The target was inositol-1-monophosphatase from Acidobacteriota, an enzyme that removes phosphate from inositol monophosphate. Its site comprised an exposed β-strand near the start of the chain, together with neighbouring loops and a short stretch of helix.

Target sequence: MFNVTLGLERAGELVAGVIYDPIRQELFTAERGAGAYLNNRRIRVSDVQQLGDSLASTGFPSRKRHHNVNIHFYYQLAMASHGVRRTGSAAIDLAYVACGRLDFFWEFGLKPWDMAAGSLIVQEAGGRVSDMKGAPHSVTGSEHLLADNGALHGQVLEIFDEIFHGQFRATMPSIG

Starting 65-residue minibinder: GIDEVLYTNRLDEDGERISITIEYNDDGTLTVYVTYNDDDEVEVYTVKIESLSDFLDFAIEVLLQ

Predicted structure:
Amino acid sequence: MFNVTLGLERAGELVAGVIYDPIRQELFTAERGAGAYLNNRRIRVSDVQQLGDSLASTGFPSRKRHHNVNIHFYYQLAMASHGVRRTGSAAIDLAYVACGRLDFFWEFGLKPWDMAAGSLIVQEAGGRVSDMKGAPHSVTGSEHLLADNGALHGQVLEIFDEIFHGQFRATMPSIG
Amino acid sequence: GIDEVLYTNRLDEDGERISITIEYNDDGTLTVYVTYNDDDEVEVYTVKIESLSDFLDFAIEVLLQ
């Protein structure tokens, strides 16, 4: 998945964001206080209210990680949601949350350029952004992220908190 | 000094991070310094960003190629 991102921060505040997908010719933009847009049309997050009806996305750290903790989260969220997708780009996943193609996104091991533009675009589309423990998200300080449509925020964080404490709603399935 | 930070995934042709710094000018324009990893040359742009459209034009023409 090819994309280009630009996020402008002024005095510690994200003020403008661009995510461009040249293959699909989709330009996602936001300016603080002015809303979010896809090819100059106003976009908003989805209105999905229940986790069981939701579509999510995530990705996995690069091969330089020795322990892939996201597998625990992937399994639990795949069982609790309607489905989990993998686009291969955190920026595109954030843009898709902003335009309602996805209902939430989470990932570990993100860099500032993965999160800056998309975080603003989600927020300007009426969504929520935090780290995966619900703390305020920092482009330079946070290494994991949850972005969602707002309505799902608490439901997703509850499952994350359970997993962080070794509690799992879904058990391993029997193969027969 | 540097008043603004531009976050981008833009890489040069060798896959190295392009370095971008921004200075805010007294007249409301920005001076953008773009340094390519293996190049002694620094590309310098002066832009006036009064709207998202101005930012997008700058981004498309200079940084996104």
């Amino acid at each position: 998945m090819f994309n280009v991102t630009l996020g402008l921060e002024r005095a510690g505040e994200l003020v403008a964001g661009v995510i461009y997908d040249p293959i699909r010719q989709e330009l996602f933009t936001a300016e603080r206080g002015a809303g979010a847009y896809l090819n100059n049309r106003r976009i908003r997050v989805s209105d999905v209210q229940q986790l069981g009806d939701s579509l999510a996305s995530t990705g996995f750290p690069s091969r330089k990680r020795h322990h892939n903790v996201n597998i625990h989260f992937y399994y639990q969220l795949a069982m609790a949601s309607h489905g989990v997708r993998r686009t291969g780009s955190a920026a595109i996943d954030l843009a898709y949350v902003a335009c309602g193609r996805l209902d939430f996104f989470w990932e570990f091991g993100l860099k500032p350029w993965d999160m800056a533009a998309g975080s603003l675009i989600v927020q300007e589309a009426g969504g929520r952004v935090s780290d995966m423990k619900g703390a305020p998200h920092s482009v330079t300080g946070s290494e994991h992220l949850l972005a969602d449509n707002g309505a799902l925020h608490g439901q997703v964080l509850e499952i994350f908190d359970e997993i962080f404490h070794g509690q799992f709603r879904a058990t391993m399935p029997s193969i027969g | 000094g540097i008043d603004e930070v531009l976050y981008t995934n833009r890489l040069d042709e060798d896959g190295e991070r392009i370095s971008i710094t921004i200075e805010y000018n007294d007249d409301g324009t920005l001076t953008v310094y773009v340094t390519y990893n293996d190049d002694d040359e620094v590309e310098v742009y002066t832009v006036k960003i009064e709207s998202l459209s101005d930012f997008l034009d700058f981004a498309i023409e200079v940084l996104l190629q």

All structures and binding effects described here came from computation, not experiment. In the starting model, the binder's first strand ran alongside the target's strand, and its helix lay against nearby hydrophobic side chains.

The first mutant, N9L, replaced an asparagine that hydrogen-bonded to the backbone of target Asn3 and Thr5 and touched target Val4 and Trp113. It ranked far higher than the start and became the best design so far. The pose shifted: binder Leu9 kept the tryptophan contact and paired its backbone with target Thr5, while binder Leu11 paired with target Asn3. Removing a side chain that competed for backbone partners probably let the strands zip together further.

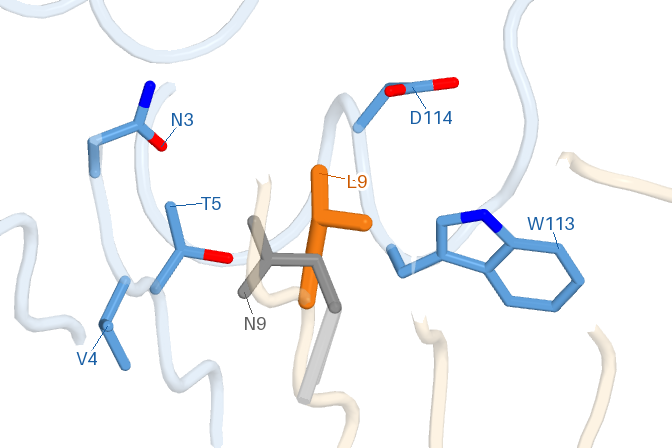
N9L is shown near target Asn3, Thr5 and Trp113, with the old side chain gray, the new one orange and target residues blue. These views use one predicted model apiece and draw its polar contacts as dashes; the discussion ignores those that don't recur across predictions.

Y7L+L11A+D12L+D40Q altered binder Tyr7, which hydrogen-bonded to target Gly7 and Glu9 and nestled among Pro112, Trp113, Ala116 and Val139. Binder Leu11 had touched target Met1 and Ser89, while the two aspartates made little or no contact. The combination was predicted to be very harmful, and no reliable binding arrangement emerged. Losing the well-embedded tyrosine was a plausible cause, though it was not tested alone.

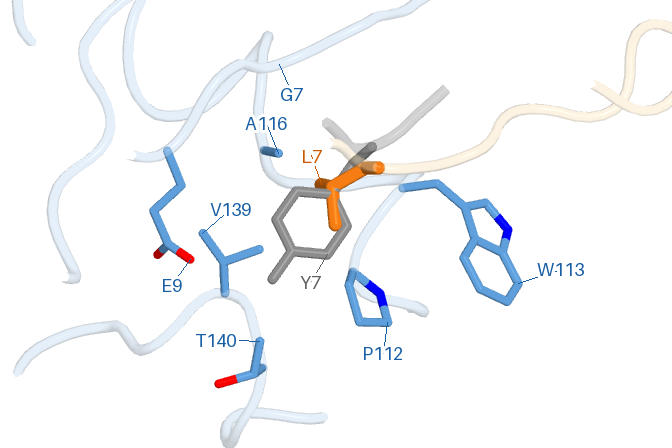
Y7L is shown among target Gly7, Glu9, Pro112, Trp113 and Ala116.

L6A+Y7R changed the same tyrosine along with binder Leu6, which rested against target Leu6 and Leu8. This mutant ranked far lower, and its placement was too uncertain to interpret. A flexible, charged arginine may have been a poor substitute for a ring in largely nonpolar surroundings.

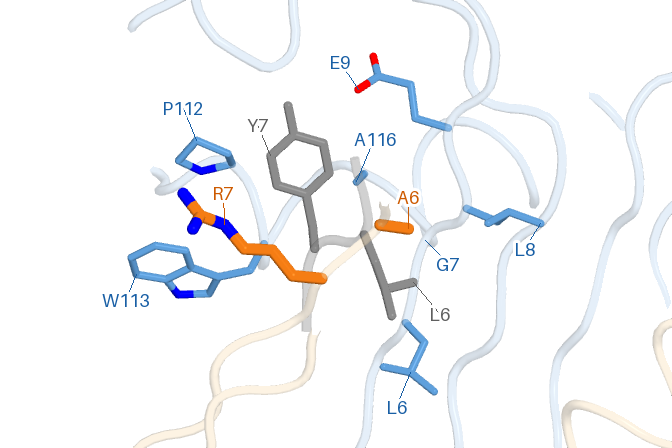
L6A+Y7R is shown beside target Leu6, Leu8, Glu9 and Pro112.

E4Y exchanged a glutamate that formed a salt bridge with target Arg10. The change was predicted to be helpful and was carried forward. Binder Tyr4 lay against both Leu8 and Arg10 of the target, suggesting that a broad ring covering the two was worth more than an exposed ion pair.

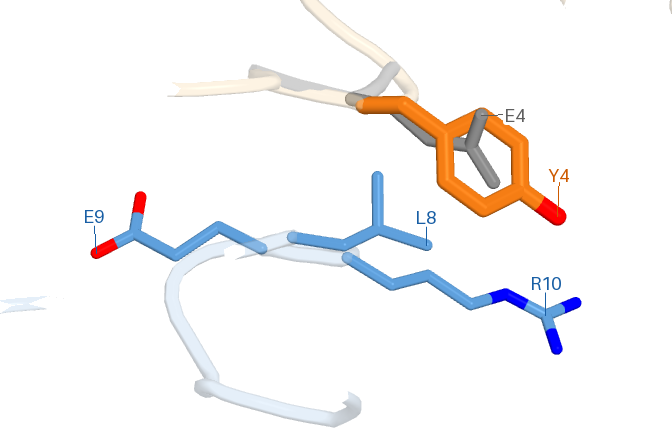
E4Y is shown with target Leu8, Glu9 and Arg10.

In L6A+L11I+S19G+T21V, the two binder leucines had touched target Leu6 and Leu8, and Met1 and Ser89, respectively. Binder Ser19 had met target Trp113, which Thr21 only grazed. The mutant ranked higher and became the best design so far. Binder Val21 now pressed against the tryptophan as Gly19 withdrew, Ile11 preserved the backbone pairing, and Phe55 reached target Leu8 as Ala6 made little contact. Repacking around the tryptophan may have helped, but no change was isolated. The tolerance of alanine here cast further suspicion on Y7R in the earlier mutant.

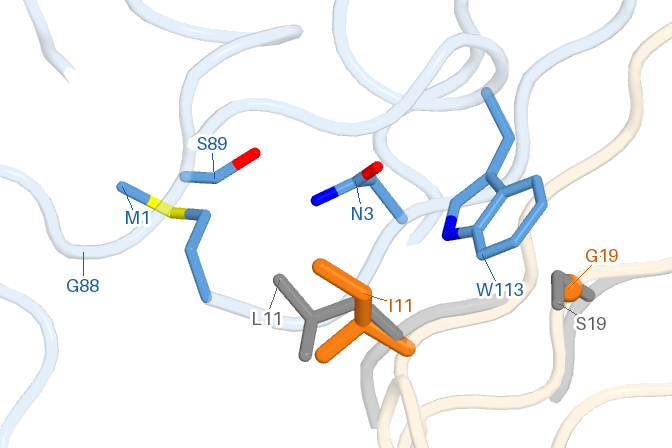
L11I and S19G are shown with target Met1, Asn3, Ser89 and Trp113.

Y4E+Y7H+T8N+L63I changed both interface tyrosines, binder Thr8, which touched target Leu6, and binder Leu63, which covered target Val4, Thr5 and Leu6. It ranked far lower than the best design so far. Binder His7 retained the hydrogen bonds but lost target Thr140, Glu4 gave up target Leu8, and Ile63 reached only target Leu6. The cost probably lay in the reduced surface coverage.

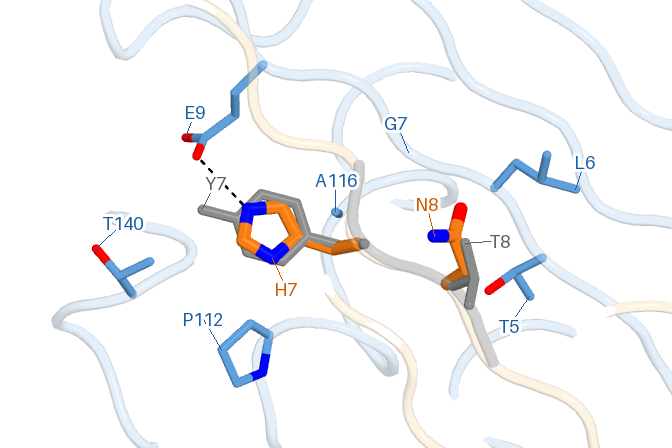
Y7H and T8N are shown near target Leu6, Glu9, Pro112 and Thr140.

Y4E+V5T+R10K+L63A revisited binder Tyr4 and Leu63. It also altered binder Val5, whose backbone paired with target Glu9, and binder Arg10, which leaned on target Val4. The set was predicted to be harmful. The salt bridge returned and Thr5 kept the pairing, but binder Lys10 and Ala63 only brushed the target. Thinner packing again offered a likely explanation.

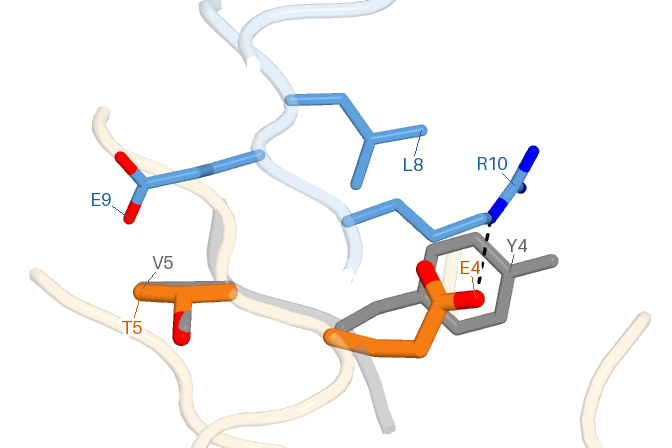
Y4E and V5T are shown beside target Leu8, Glu9 and Arg10.

Y4N+E13Q+F55A+A59V removed the two binder rings touching target Leu8. Binder Glu13 had contacted target Phe2, and Ala59 had skimmed target Leu6. The mutant ranked far lower. Binder Asn4 hydrogen-bonded to target Arg10 and Gln13 kept its contact, but neither new helix residue engaged the target. Uncovering the hydrophobic Leu8 from both sides was probably costly.

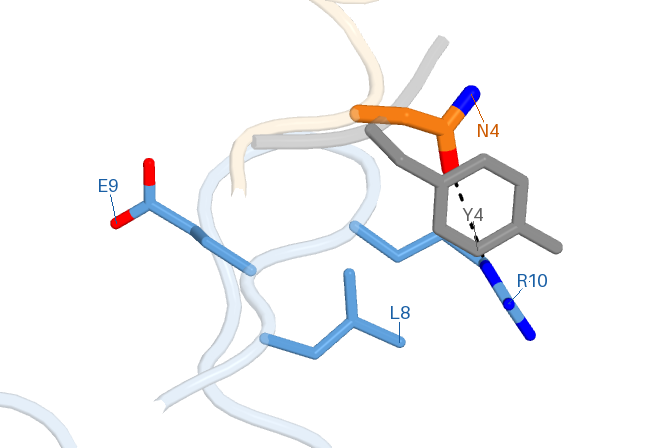
Y4N is shown with target Leu8, Glu9 and Arg10.

L9N restored the original asparagine in place of the leucine that paired with target Thr5 and touched Trp113. This single change was predicted to be very harmful. The side chain again bonded to the target backbone, while binder Ile11 lost its pairing with target Asn3 and binder Arg17 lost a salt bridge to target Asp114. That supported the idea that asparagine here interrupted the shared sheet.

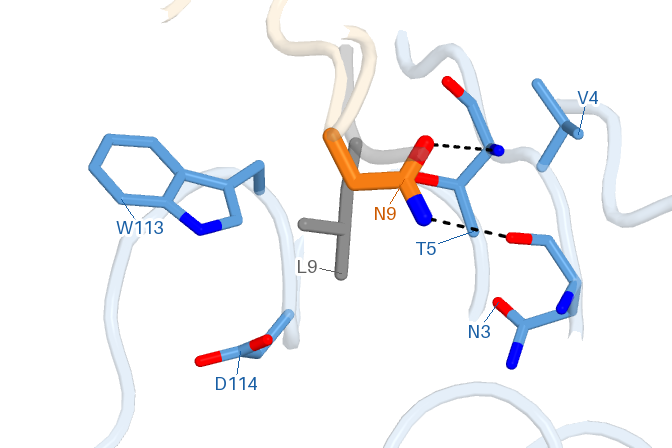
L9N is shown near target Asn3, Val4, Thr5 and Trp113.

D3N+V5Q+R10L+I11A spanned the binder's first strand, where Asp3 lightly touched target residues 9 to 11, Val5 and Ile11 supplied backbone bonds, and Arg10 met target Val4. It ranked far lower. Those backbone bonds survived and Asn3 added another, but binder Phe55 and Leu63 lost contacts. Giving up two β-branched residues, which favor strands, might have mattered, although the contacts did not settle the cause.

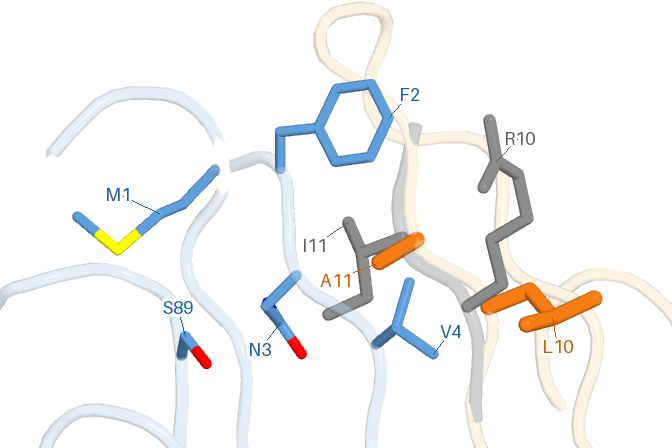
R10L and I11A are shown near target Phe2, Asn3, Val4 and Ser89.

V5T+I49V altered the valine paired with target Glu9 and a binder loop residue with no lasting target contact. The pair was predicted to be helpful and joined the best design so far. Binder Thr5 made the same backbone bond and Val49 stayed clear of the target, so the contacts left the gain unexplained.

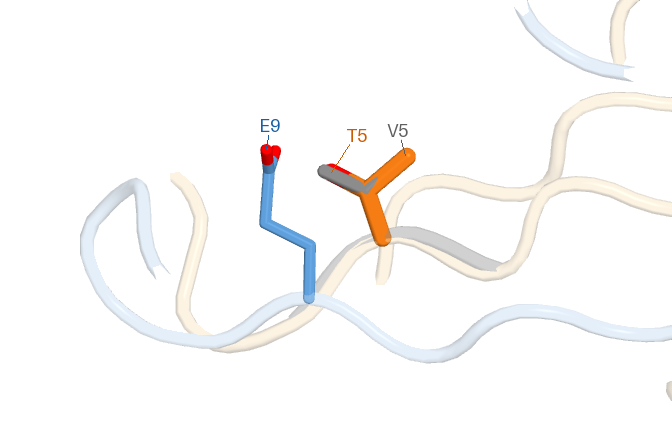
V5T is shown beside target Glu9.

A6I+L9I+E13R+D38A changed binder Ala6, which grazed target Gly7 and Leu8, Leu9 beside target Trp113, and Glu13 beside target Phe2. It also removed binder Asp38, which touched target Lys111 and hydrogen-bonded to Trp113, despite lying near the like-charged Asp114. The mutant ranked far lower. Both isoleucines made contacts, but binder Arg13 and Ala38 made no steady ones, and Phe55 left target Leu8. The added strand contacts apparently could not offset losses at the edges.

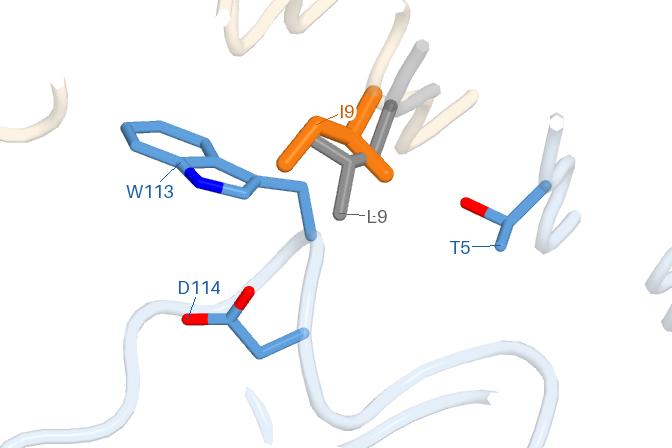
L9I is shown with target Thr5, Trp113 and Asp114.

D12Q+F55L+A59M+L63A mainly affected the binder helix, where Phe55, Ala59 and Leu63 faced the target's strand; binder Asp12 just reached target Phe2. The changes were predicted to be very harmful. None of the three helix positions held a contact afterwards, suggesting that their shape mattered as well as their hydrophobicity.

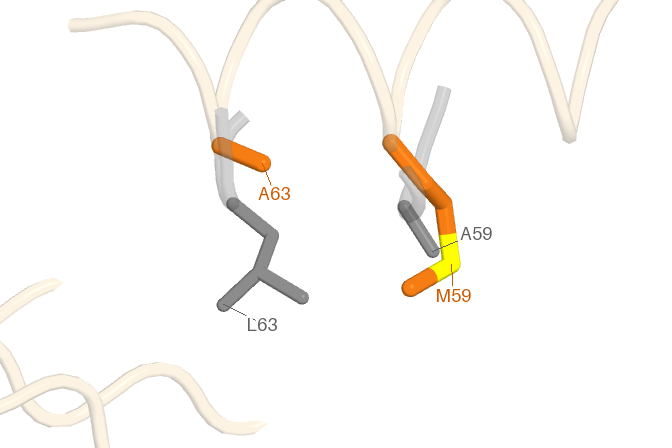
A59M and L63A are shown with the old binder laid onto the new pose, and no target residue close enough to draw.

I11M+D38E+F55L+L63M made conservative substitutions at the binder residues contacting target Asn3, Lys111 and Trp113, Leu8, and Val4 through Leu6, respectively. It ranked far lower. Binder Met11 gained target Ser89 and Met63 kept part of the leucine's footprint, but Glu38 and Leu55 disengaged. Similar chemistry seemingly did not ensure the same fit.

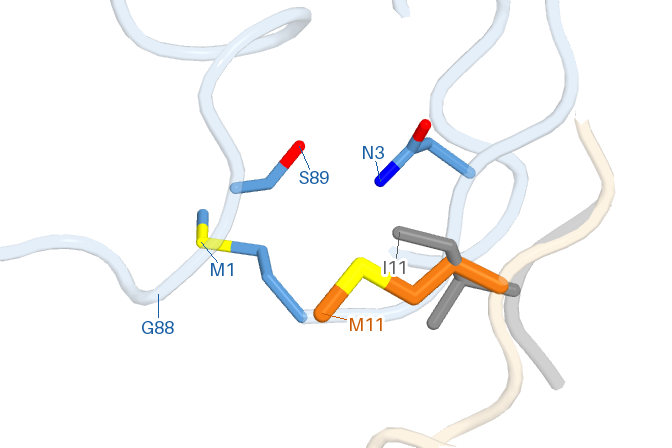
I11M is shown near target Met1, Asn3 and Ser89.

L9K+F55M+A59L+L63F combined a change at the leucine beside target Trp113 with changes at the three helix positions facing the target's strand. This was predicted to be very harmful. Binder Lys9 kept the leucine's contacts, yet all three helix replacements lost touch, and the bonds to target Asn3 and Asp114 disappeared. Either the buried charge or the reshaped helix could have been responsible.

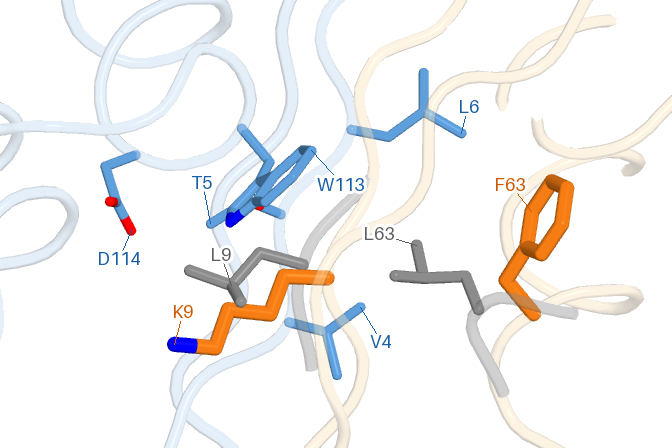
L9K and L63F are shown with target Val4, Thr5, Leu6 and Trp113.

L9W+D38F placed aromatic rings at two binder positions that contacted target Trp113. The mutant ranked far lower. Binder Trp9 still touched that tryptophan, but the backbone pairings with target Thr5 and Asn3 were lost, and binder Phe38 met target Arg63 instead of its former partners. Excess bulk may have pried the strands apart.

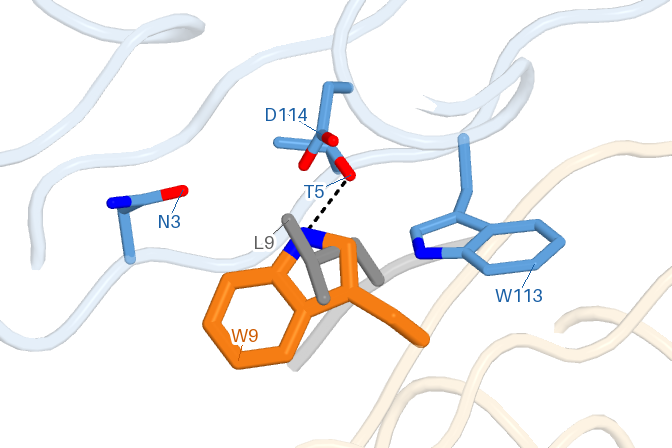
L9W is shown near target Asn3, Thr5, Trp113 and Asp114.

The best design overall carried E4Y+V5T+L6A+N9L+L11I+S19G+T21V+I49V. It ranked far higher than the start, and its interface was predicted with confidence.

Final sequence: GIDYTAYTLRIDEDGERIGIVIEYNDDGTLTVYVTYNDDDEVEVYTVKVESLSDFLDFAIEVLLQ

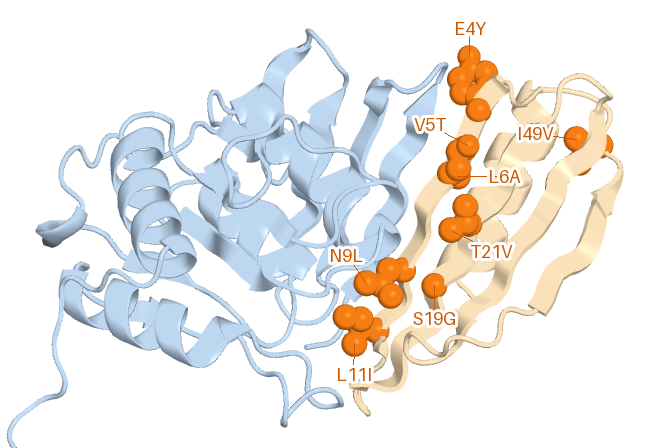
The final complex is shown with the target pale blue, the binder pale orange and the changed side chains as orange spheres.

For this target, the predictions favored a continuous partner strand, with binder positions 5, 7, 9 and 11 paired to target Glu9, Gly7, Thr5 and Asn3. The clearest preferences, each tested alone, were leucine over asparagine at binder position 9, beside target Trp113, and tyrosine over glutamate at position 4, across target Leu8 and Arg10. Combined changes suggested keeping binder Tyr7 in its niche by target Pro112 and Ala116, Phe55 and Leu63 over the strand's hydrophobic face, and Val21 and Asp38 next to target Trp113. The predictions argued against side chains that compete with backbone pairing, extra bulk at position 9, and trading close nonpolar packing for exposed polar contacts.